# Minibinder variants against a DUF4157 domain-containing protein

The target is a DUF4157 domain-containing protein from Microvirgula.

Target sequence: MSRPIDCRIIENALLARLAARVLGGRAAAMVIGRRLLLWGVPAQAFLDDVRWRRHEACHVLQYHRYGLAGFLLRYAWQTLRHGYRHNALEVEARAASDQPGFDERVHFHP

Starting binder: MEEEELTEEEKEKIVKKMEKPLKFAIKIAEKVAKEAKKKGDKKKYLMTITWILMMLYGLEQEKEAVKNNDHKFFLF

A model of the two together, with the target as the first chain:
Amino acid sequence: MSRPIDCRIIENALLARLAARVLGGRAAAMVIGRRLLLWGVPAQAFLDDVRWRRHEACHVLQYHRYGLAGFLLRYAWQTLRHGYRHNALEVEARAASDQPGFDERVHFHP
Amino acid sequence: MEEEELTEEEKEKIVKKMEKPLKFAIKIAEKVAKEAKKKGDKKKYLMTITWILMMLYGLEQEKEAVKNNDHKFFLF
């Protein structure tokens, strides 16, 4: 039985605030390695949303699979080539949101 | 608890291996940001700056993990 990967939640992260501004919203979440940076939303709201946890868990697993540099470079290339909507890493994360039990792959904690 | 202590040489080698591709990506991203600013494309500029900051943040976190032998947070 494999253990879930730990991912630390960082509330009020300024980098996530910048991401929210880019997307035109007041709140954002972003995974960088095994840290989840949040802005404009308390950690408990994230923790209570299983589909959201699955989405971000997928990104944690992608970082684990490709490494920090591998994920970030692949993400940039995918976005340049296919746009955000069809970025393969985001397609995978959206699919993970609908997969029962996927949230158990990563343990998010403050 | 298994505790694996890296030598200073091993730590430096790991950090350099992570830094090299990220520094290259940052140089490219800086060029992309300059062109976006020149064209007045504020959204692309801000998005590219966000990417640069993500790379810098991640690198710093990995360096700290390596420095402290914090294997729990190492990326493979």

All structures and outcomes described here come from structure prediction, and none rests on a binding measurement.

## The central helix and the C-terminal segment

Step 1 applies T50I/Y57L to the starting binder, and predicted affinity falls sharply. Both positions lie on helix 2, the binder's central helix, where Thr50 rests on target Leu18 and Tyr57 spans target Leu15, Ile32, Arg35 and Leu37. The variant cannot be placed reliably on the target, so contacts do not explain the loss. The starting binder remains the parent sequence, the best design so far, on which the next step is built and judged.

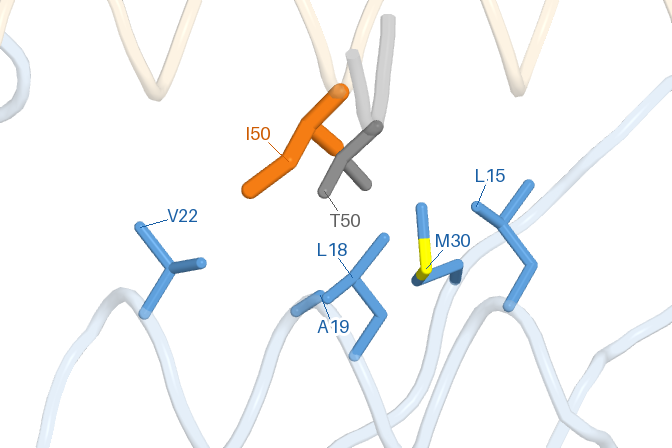
T50I, with the old side chain in gray, the new one in orange, and target Leu15, Leu18, Ala19, Val22 and Met30 in blue. These views use one predicted model apiece and draw its polar contacts as dashes; only those that persist from model to model count as bonds in the text.

With L53G/E62F/D70E/F76N in step 2, computed binding goes up by a wide margin. On binder helix 3, the longer Glu70 forms a salt bridge with target Arg34, whereas Asp70 has no steady partner. The terminal Asn76 lies loosely along target His64 to Gly67, Gly53 gives up most of the contact with target Leu15, and Phe62 only grazes target Leu68. Binder Met18 and Leu22 now meet that leucine as binder Leu75 leaves it. No mutation can be credited alone, and all four enter the parent sequence.

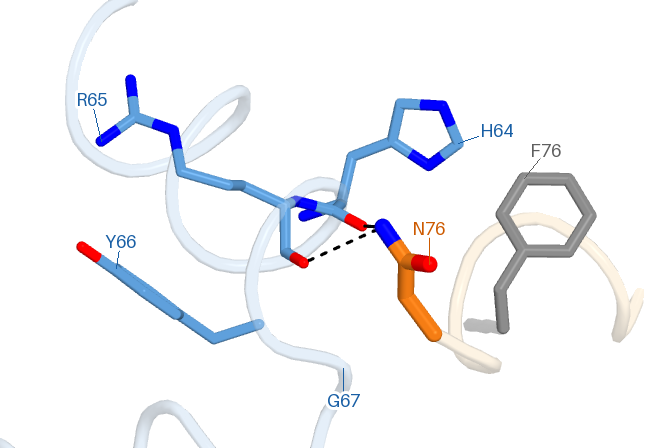
F76N beside target His64, Arg65, Tyr66 and Gly67, with the old binder laid onto the new pose.

Step 3, Y57E/F74Y, leaves predicted affinity about level, and neither mutation is kept. Binder Glu57 loses target Leu37 but retains target Ile32 and pairs with target Arg35, so charge attraction may compensate for the missing ring. On helix 3, Tyr74 keeps the contacts of Phe74, including a backbone-to-backbone hydrogen bond with target Leu68.

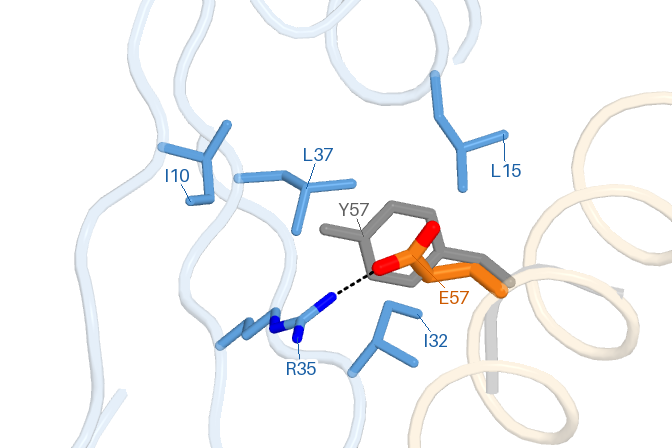
Y57E with target Ile10, Leu15, Ile32, Arg35 and Leu37.

Q61W/F74S, in step 4, is predicted to impair binding. Binder Gln61 hydrogen-bonds to the backbone of target Ile32 and Arg34; tryptophan covers nearby surface without those bonds. The small Ser74 loses both the packing and the hydrogen bond at target Leu68, and the salt bridge from binder Glu70 disappears. Either mutation could be responsible.

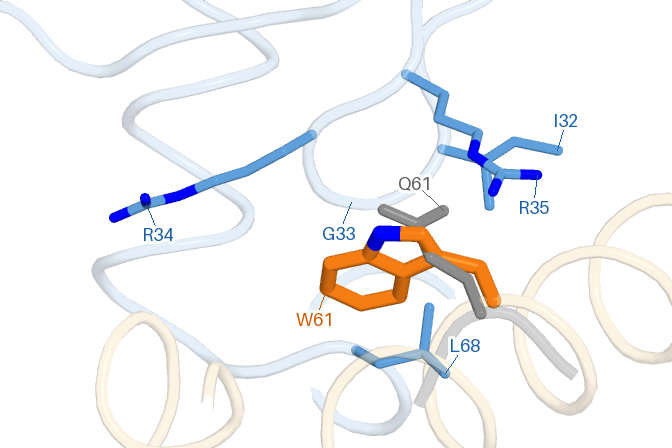
Q61W near target Ile32, Gly33, Arg34, Arg35 and Leu68.

## The hydrophobic center and helix 3

Step 5 combines W51Q/G53M/M54Y/F73W and scores far below the parent sequence. Binder Met54 sits among target Met30, Ile32 and Leu72. Tyr54 keeps these partners and adds hydrogen bonds to target Tyr63 and the Val31 backbone, while binder Gln51 and Met53 also gain contacts. However, Trp73 touches only target Arg34, whereas Phe73 also reaches target Ile5, Gly33, Val60, Tyr63 and His64. The added contacts may reflect a shifted fit rather than a snugger one.

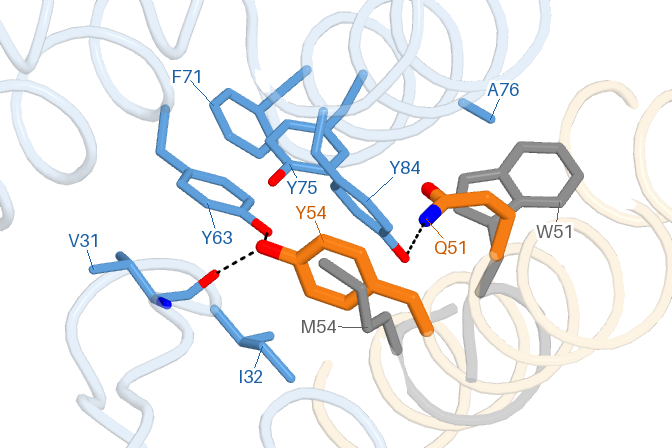
M54Y and W51Q with target Val31, Ile32, Tyr63, Phe71, Tyr75, Ala76 and Tyr84.

In step 6, L22F/M54L/E64Q/F73A sends computed binding steeply down. The model finds no dependable arrangement, leaving only the old contacts as evidence. The mutations enlarge binder Leu22 against target Leu68, Ala69 and Leu72, add branching at position 54, remove the charge that pairs binder Glu64 with target Arg35, and delete the ring at 73. Their effects cannot be separated.

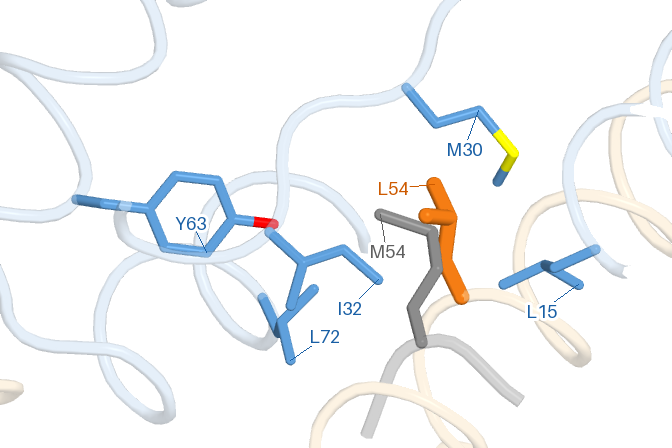
M54L among target Leu15, Met30, Ile32, Tyr63 and Leu72.

The F73P/F74Y variant of step 7 scores about the same as the parent sequence, which is retained. Binder Pro73 contacts only target Arg34, and the Glu70 salt bridge is lost. Binder Tyr74 keeps its hydrogen bond to target Leu68 and gains target Arg34, while binder Phe62 closes onto the same leucine. Neither the ring at 73 nor the salt bridge appears indispensable, at least alongside Tyr74.

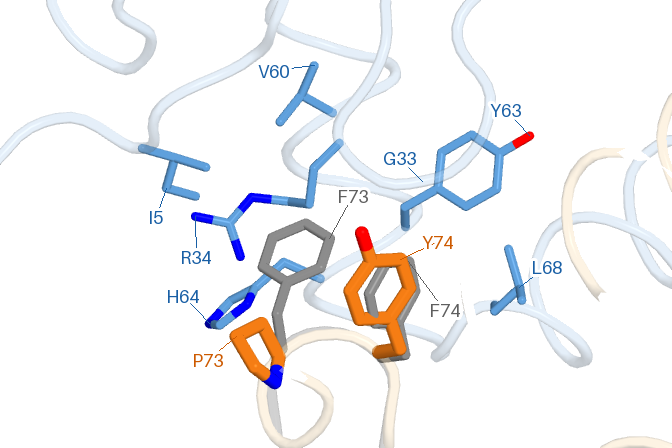
F73P and F74Y with target Ile5, Gly33, Arg34, Val60, Tyr63, His64 and Leu68.

Step 8 introduces L22M/G58L, and predicted affinity falls a long way. Binder Gly58, on helix 2, lightly touches target Ile32 and Leu68. Glycine lets a helix approach closely, so a leucine here may crowd the interface. This remains an inference, because the variant has no reliable placement and also alters Leu22 on binder helix 1.

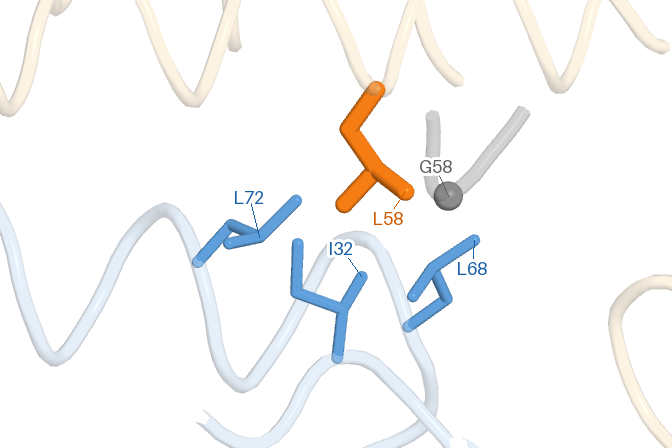
G58L facing target Ile32, Leu68 and Leu72.

## The Leu18 patch and the Arg35 region of the target

T50I/N76Q, in step 9, has little effect on computed binding and is not carried forward. Binder Ile50 keeps the threonine's contacts with target Leu18 and Ala19 and adds target Val22, while Gln76 settles against target Tyr66. Isoleucine suits the nonpolar patch, yet the extra contact brings no clear predicted gain.

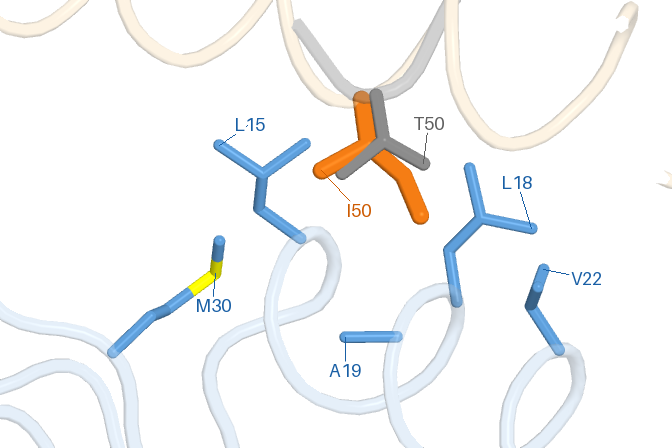
T50I beside target Leu15, Leu18, Ala19, Val22 and Met30.

In step 10, A25L/Y57M/F73W/F74V is predicted to impair binding severely. Binder Leu25 makes fuller contact with target Leu73, and Met57 trades target Arg35 for Leu15. On helix 3, Trp73 misses target Ile5, Val60 and Tyr63, and the hydrogen bonds to target His64 and Leu68 both vanish. Val74, like Ser74 earlier, may be too short to hold this segment in place, although four mutations share the outcome.

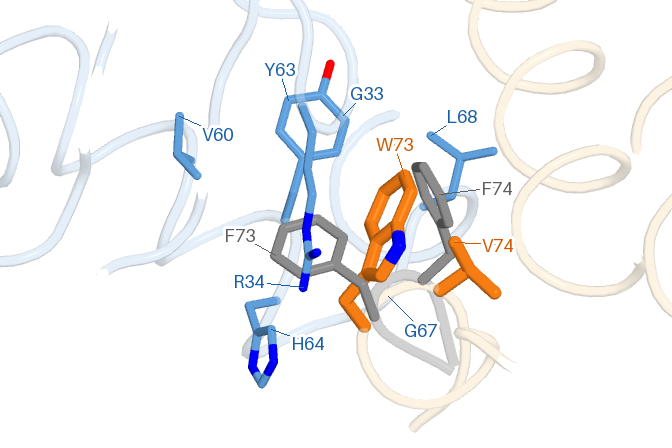
F73W and F74V with target Gly33, Arg34, Val60, Tyr63, His64, Gly67 and Leu68.

Step 11 makes A25G/Q61R/F62L/F73I, and computed binding goes down markedly. Binder Arg61 loses the glutamine's hydrogen bonds and puts a positive charge beside target Arg35, where repulsion is likely. Ile73 retains only target Arg34, binder Met18 leaves the interface, and the Glu70 salt bridge breaks. Binder positions 25 and 62 make only glancing contact before and after.

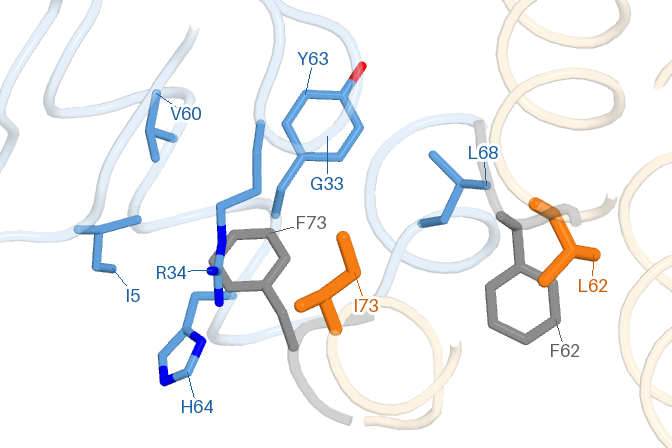
F73I and F62L with target Ile5, Gly33, Arg34, Val60, Tyr63, His64 and Leu68.

After K43H/Y57L in step 12, predicted affinity is essentially unchanged, and the parent sequence stays. Binder His43 gains packing and a hydrogen bond to the backbone of target Val22, perhaps offsetting Leu57, which exchanges target Ile32, Arg35 and Leu37 for Leu15. Both mutations from step 1 are thus tolerated in other company, so that loss may depend on their pairing or on the starting background.

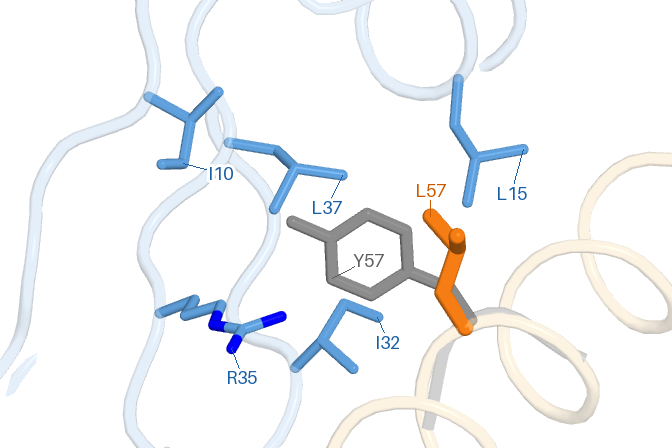
Y57L with target Ile10, Leu15, Ile32, Arg35 and Leu37.

Step 13, M54S/F62H, scores far below the parent sequence. Binder Ser54 only brushes target Met30, Ile32 and Leu72, the nonpolar cluster that methionine fills, while His62 stays as marginal to target Leu68 as Phe62. A small polar residue probably leaves the center underpacked, although the histidine may contribute. Binder Glu64 also loses its salt bridge to target Arg35.

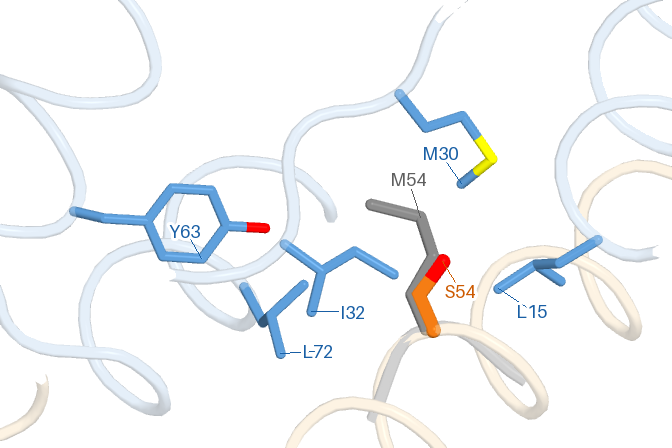
M54S among target Leu15, Met30, Ile32, Tyr63 and Leu72.

With A25I/I49R/Y57W/F74D in step 14, predicted affinity falls steeply. Charges replace binder Ile49 and Phe74, which lie against target Leu18 and Leu68 respectively, and positions 25 and 57 become bulkier. Burying charges against leucines would be costly, but the modelled complex is too uncertain to show a cause.

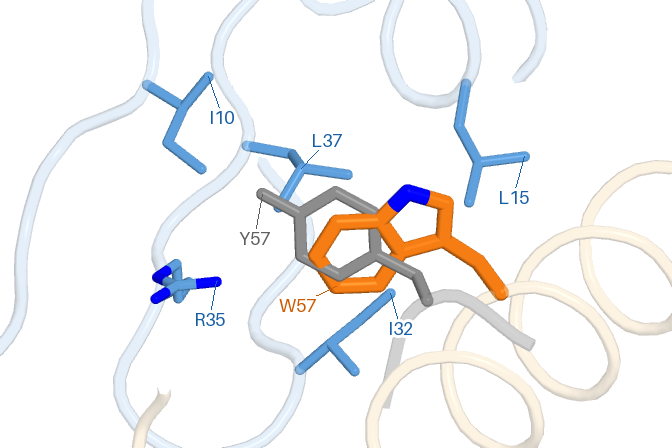
Y57W near target Ile10, Leu15, Ile32, Arg35 and Leu37.

Step 15 pairs L46P/Q61R and is predicted to impair binding. Binder Arg61 again sits close to target Arg35 and forfeits the hydrogen bonds to the target backbone. Pro46 gains contact with target Val22, but proline may also strain helix 2. Taken with steps 4 and 11, the result suggests a preference for glutamine at 61, though no variant changes it alone.

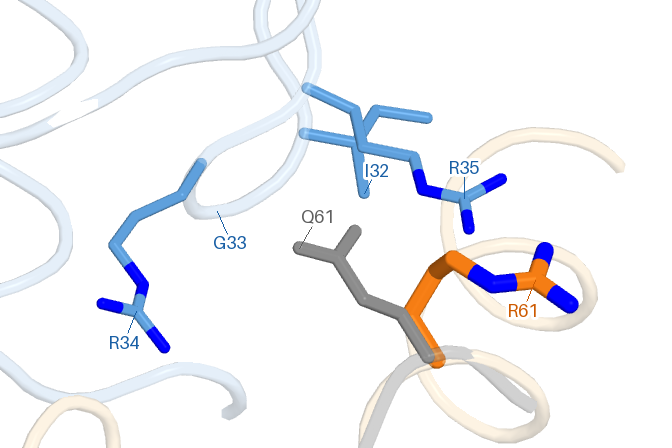
Q61R beside target Ile32, Gly33, Arg34 and Arg35.

## The target surfaces around Leu18 and Leu68

In step 16, T50I/N76F drives computed binding far down. The variant differs from that of step 9 only at binder position 76, which points to the phenylalanine. Phe76 lies on target Ala69, while binder Phe73 loses target Val60 and its hydrogen bond to target His64, and the Glu70 salt bridge opens. A bulky nonpolar terminus may pull helix 3 out of position, suggesting that F76N contributes to the gain in step 2.

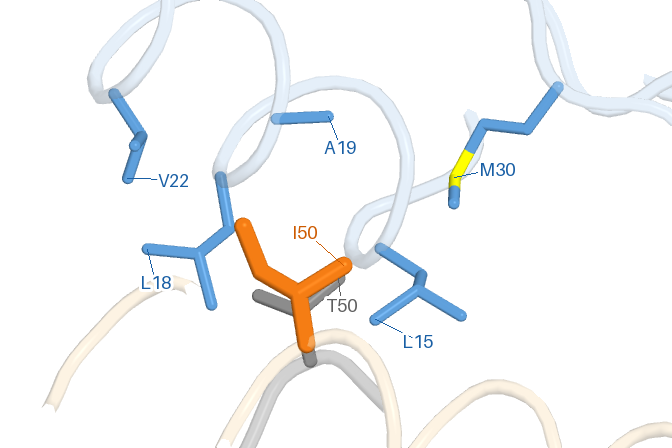
T50I with target Leu15, Leu18, Ala19, Val22 and Met30.

Step 17 introduces M55V/F74Y, and predicted affinity rises. Binder Val55 still touches target Leu72, and Tyr74 keeps its packing and backbone hydrogen bond at target Leu68. Binder Phe62 now presses on that leucine, as Leu22 shifts from it to target Leu73. F74Y also occurs in two neutral variants, so the compact valine may be what helps, but neither mutation is tested alone. Both join the parent sequence.

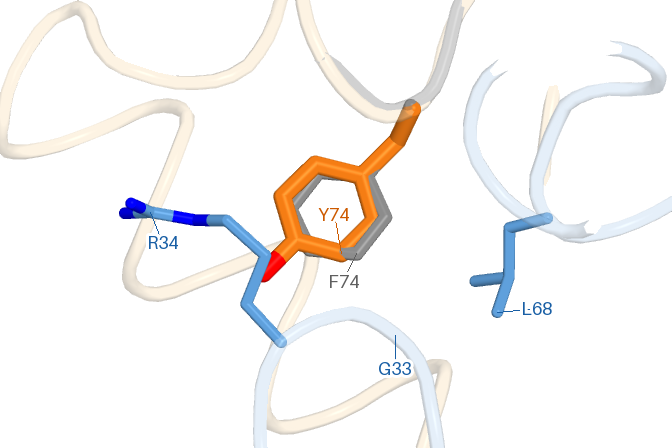
F74Y beside target Gly33, Arg34 and Leu68.

T50F/Y74T, in step 18, scores far below this updated parent sequence. Binder Phe50 extends from target Leu18 to Ala19 and Met30, but Thr74 loses target Leu68, as does binder Phe62. Binder Gln61 exchanges its bonds to the target backbone for one to target Arg35. The result fits the other nonaromatic replacements at 74, although bulk at 50 may also displace the binder.

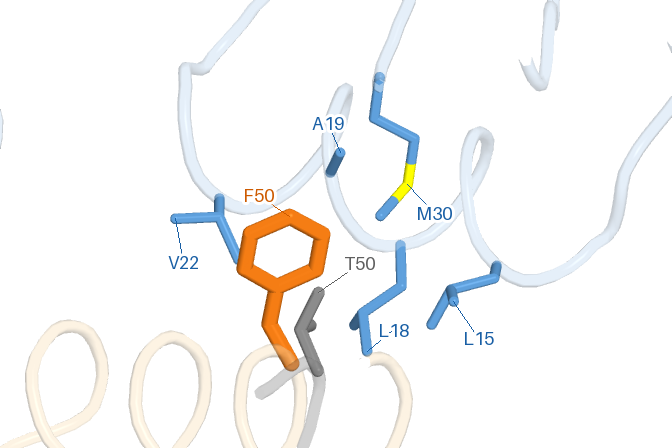
T50F with target Leu15, Leu18, Ala19, Val22 and Met30.

## The interface as a whole

The best design in the series is that of step 17, carrying L53G/M55V/E62F/D70E/F74Y/F76N. It scores far above the starting binder, and its interface is predicted with confidence.

Final sequence: MEEEELTEEEKEKIVKKMEKPLKFAIKIAEKVAKEAKKKGDKKKYLMTITWIGMVLYGLEQFKEAVKNNEHKFYLN

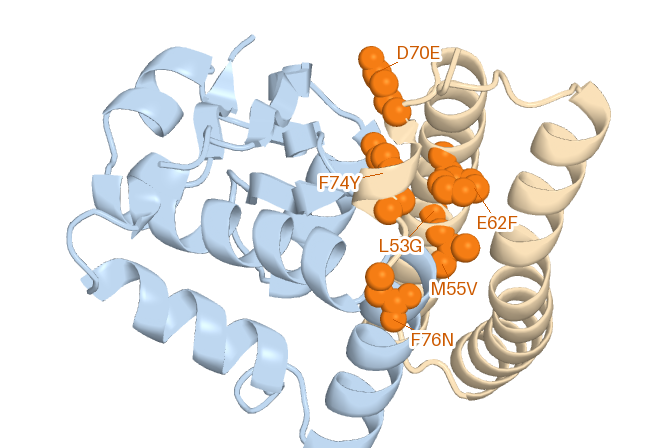
The final complex, with the target in pale blue, the binder in pale orange, and side chains that differ from the start as orange spheres.

The predictions favor a nonpolar center, with binder Met54 among target Met30, Ile32 and Leu72. Around it, binder Met18, Leu22, Trp51, Val55 and Phe62 cover the target helix from Leu68 to Ala76. The most consistent pattern is a preference for phenylalanine or tyrosine at binder position 74, where packing on target Leu68 accompanies a backbone hydrogen bond.

At the polar edge, the favored designs have Gln61 bonding to the target backbone and an amide side chain, asparagine or glutamine, at 76. Binder Glu70 complements target Arg34, and Phe73 makes broad contact, though one variant loses both interactions without predicted cost. In suitable combinations, binder position 50 accepts threonine or isoleucine, and 57 accepts tyrosine, glutamate or leucine.

The predictions argue most directly against phenylalanine at binder position 76. With less certainty, since the mutations come in groups, they also disfavor a nonaromatic residue at 74, a positive charge at 61 beside target Arg35, added bulk at Gly58, and serine, leucine or tyrosine in place of Met54.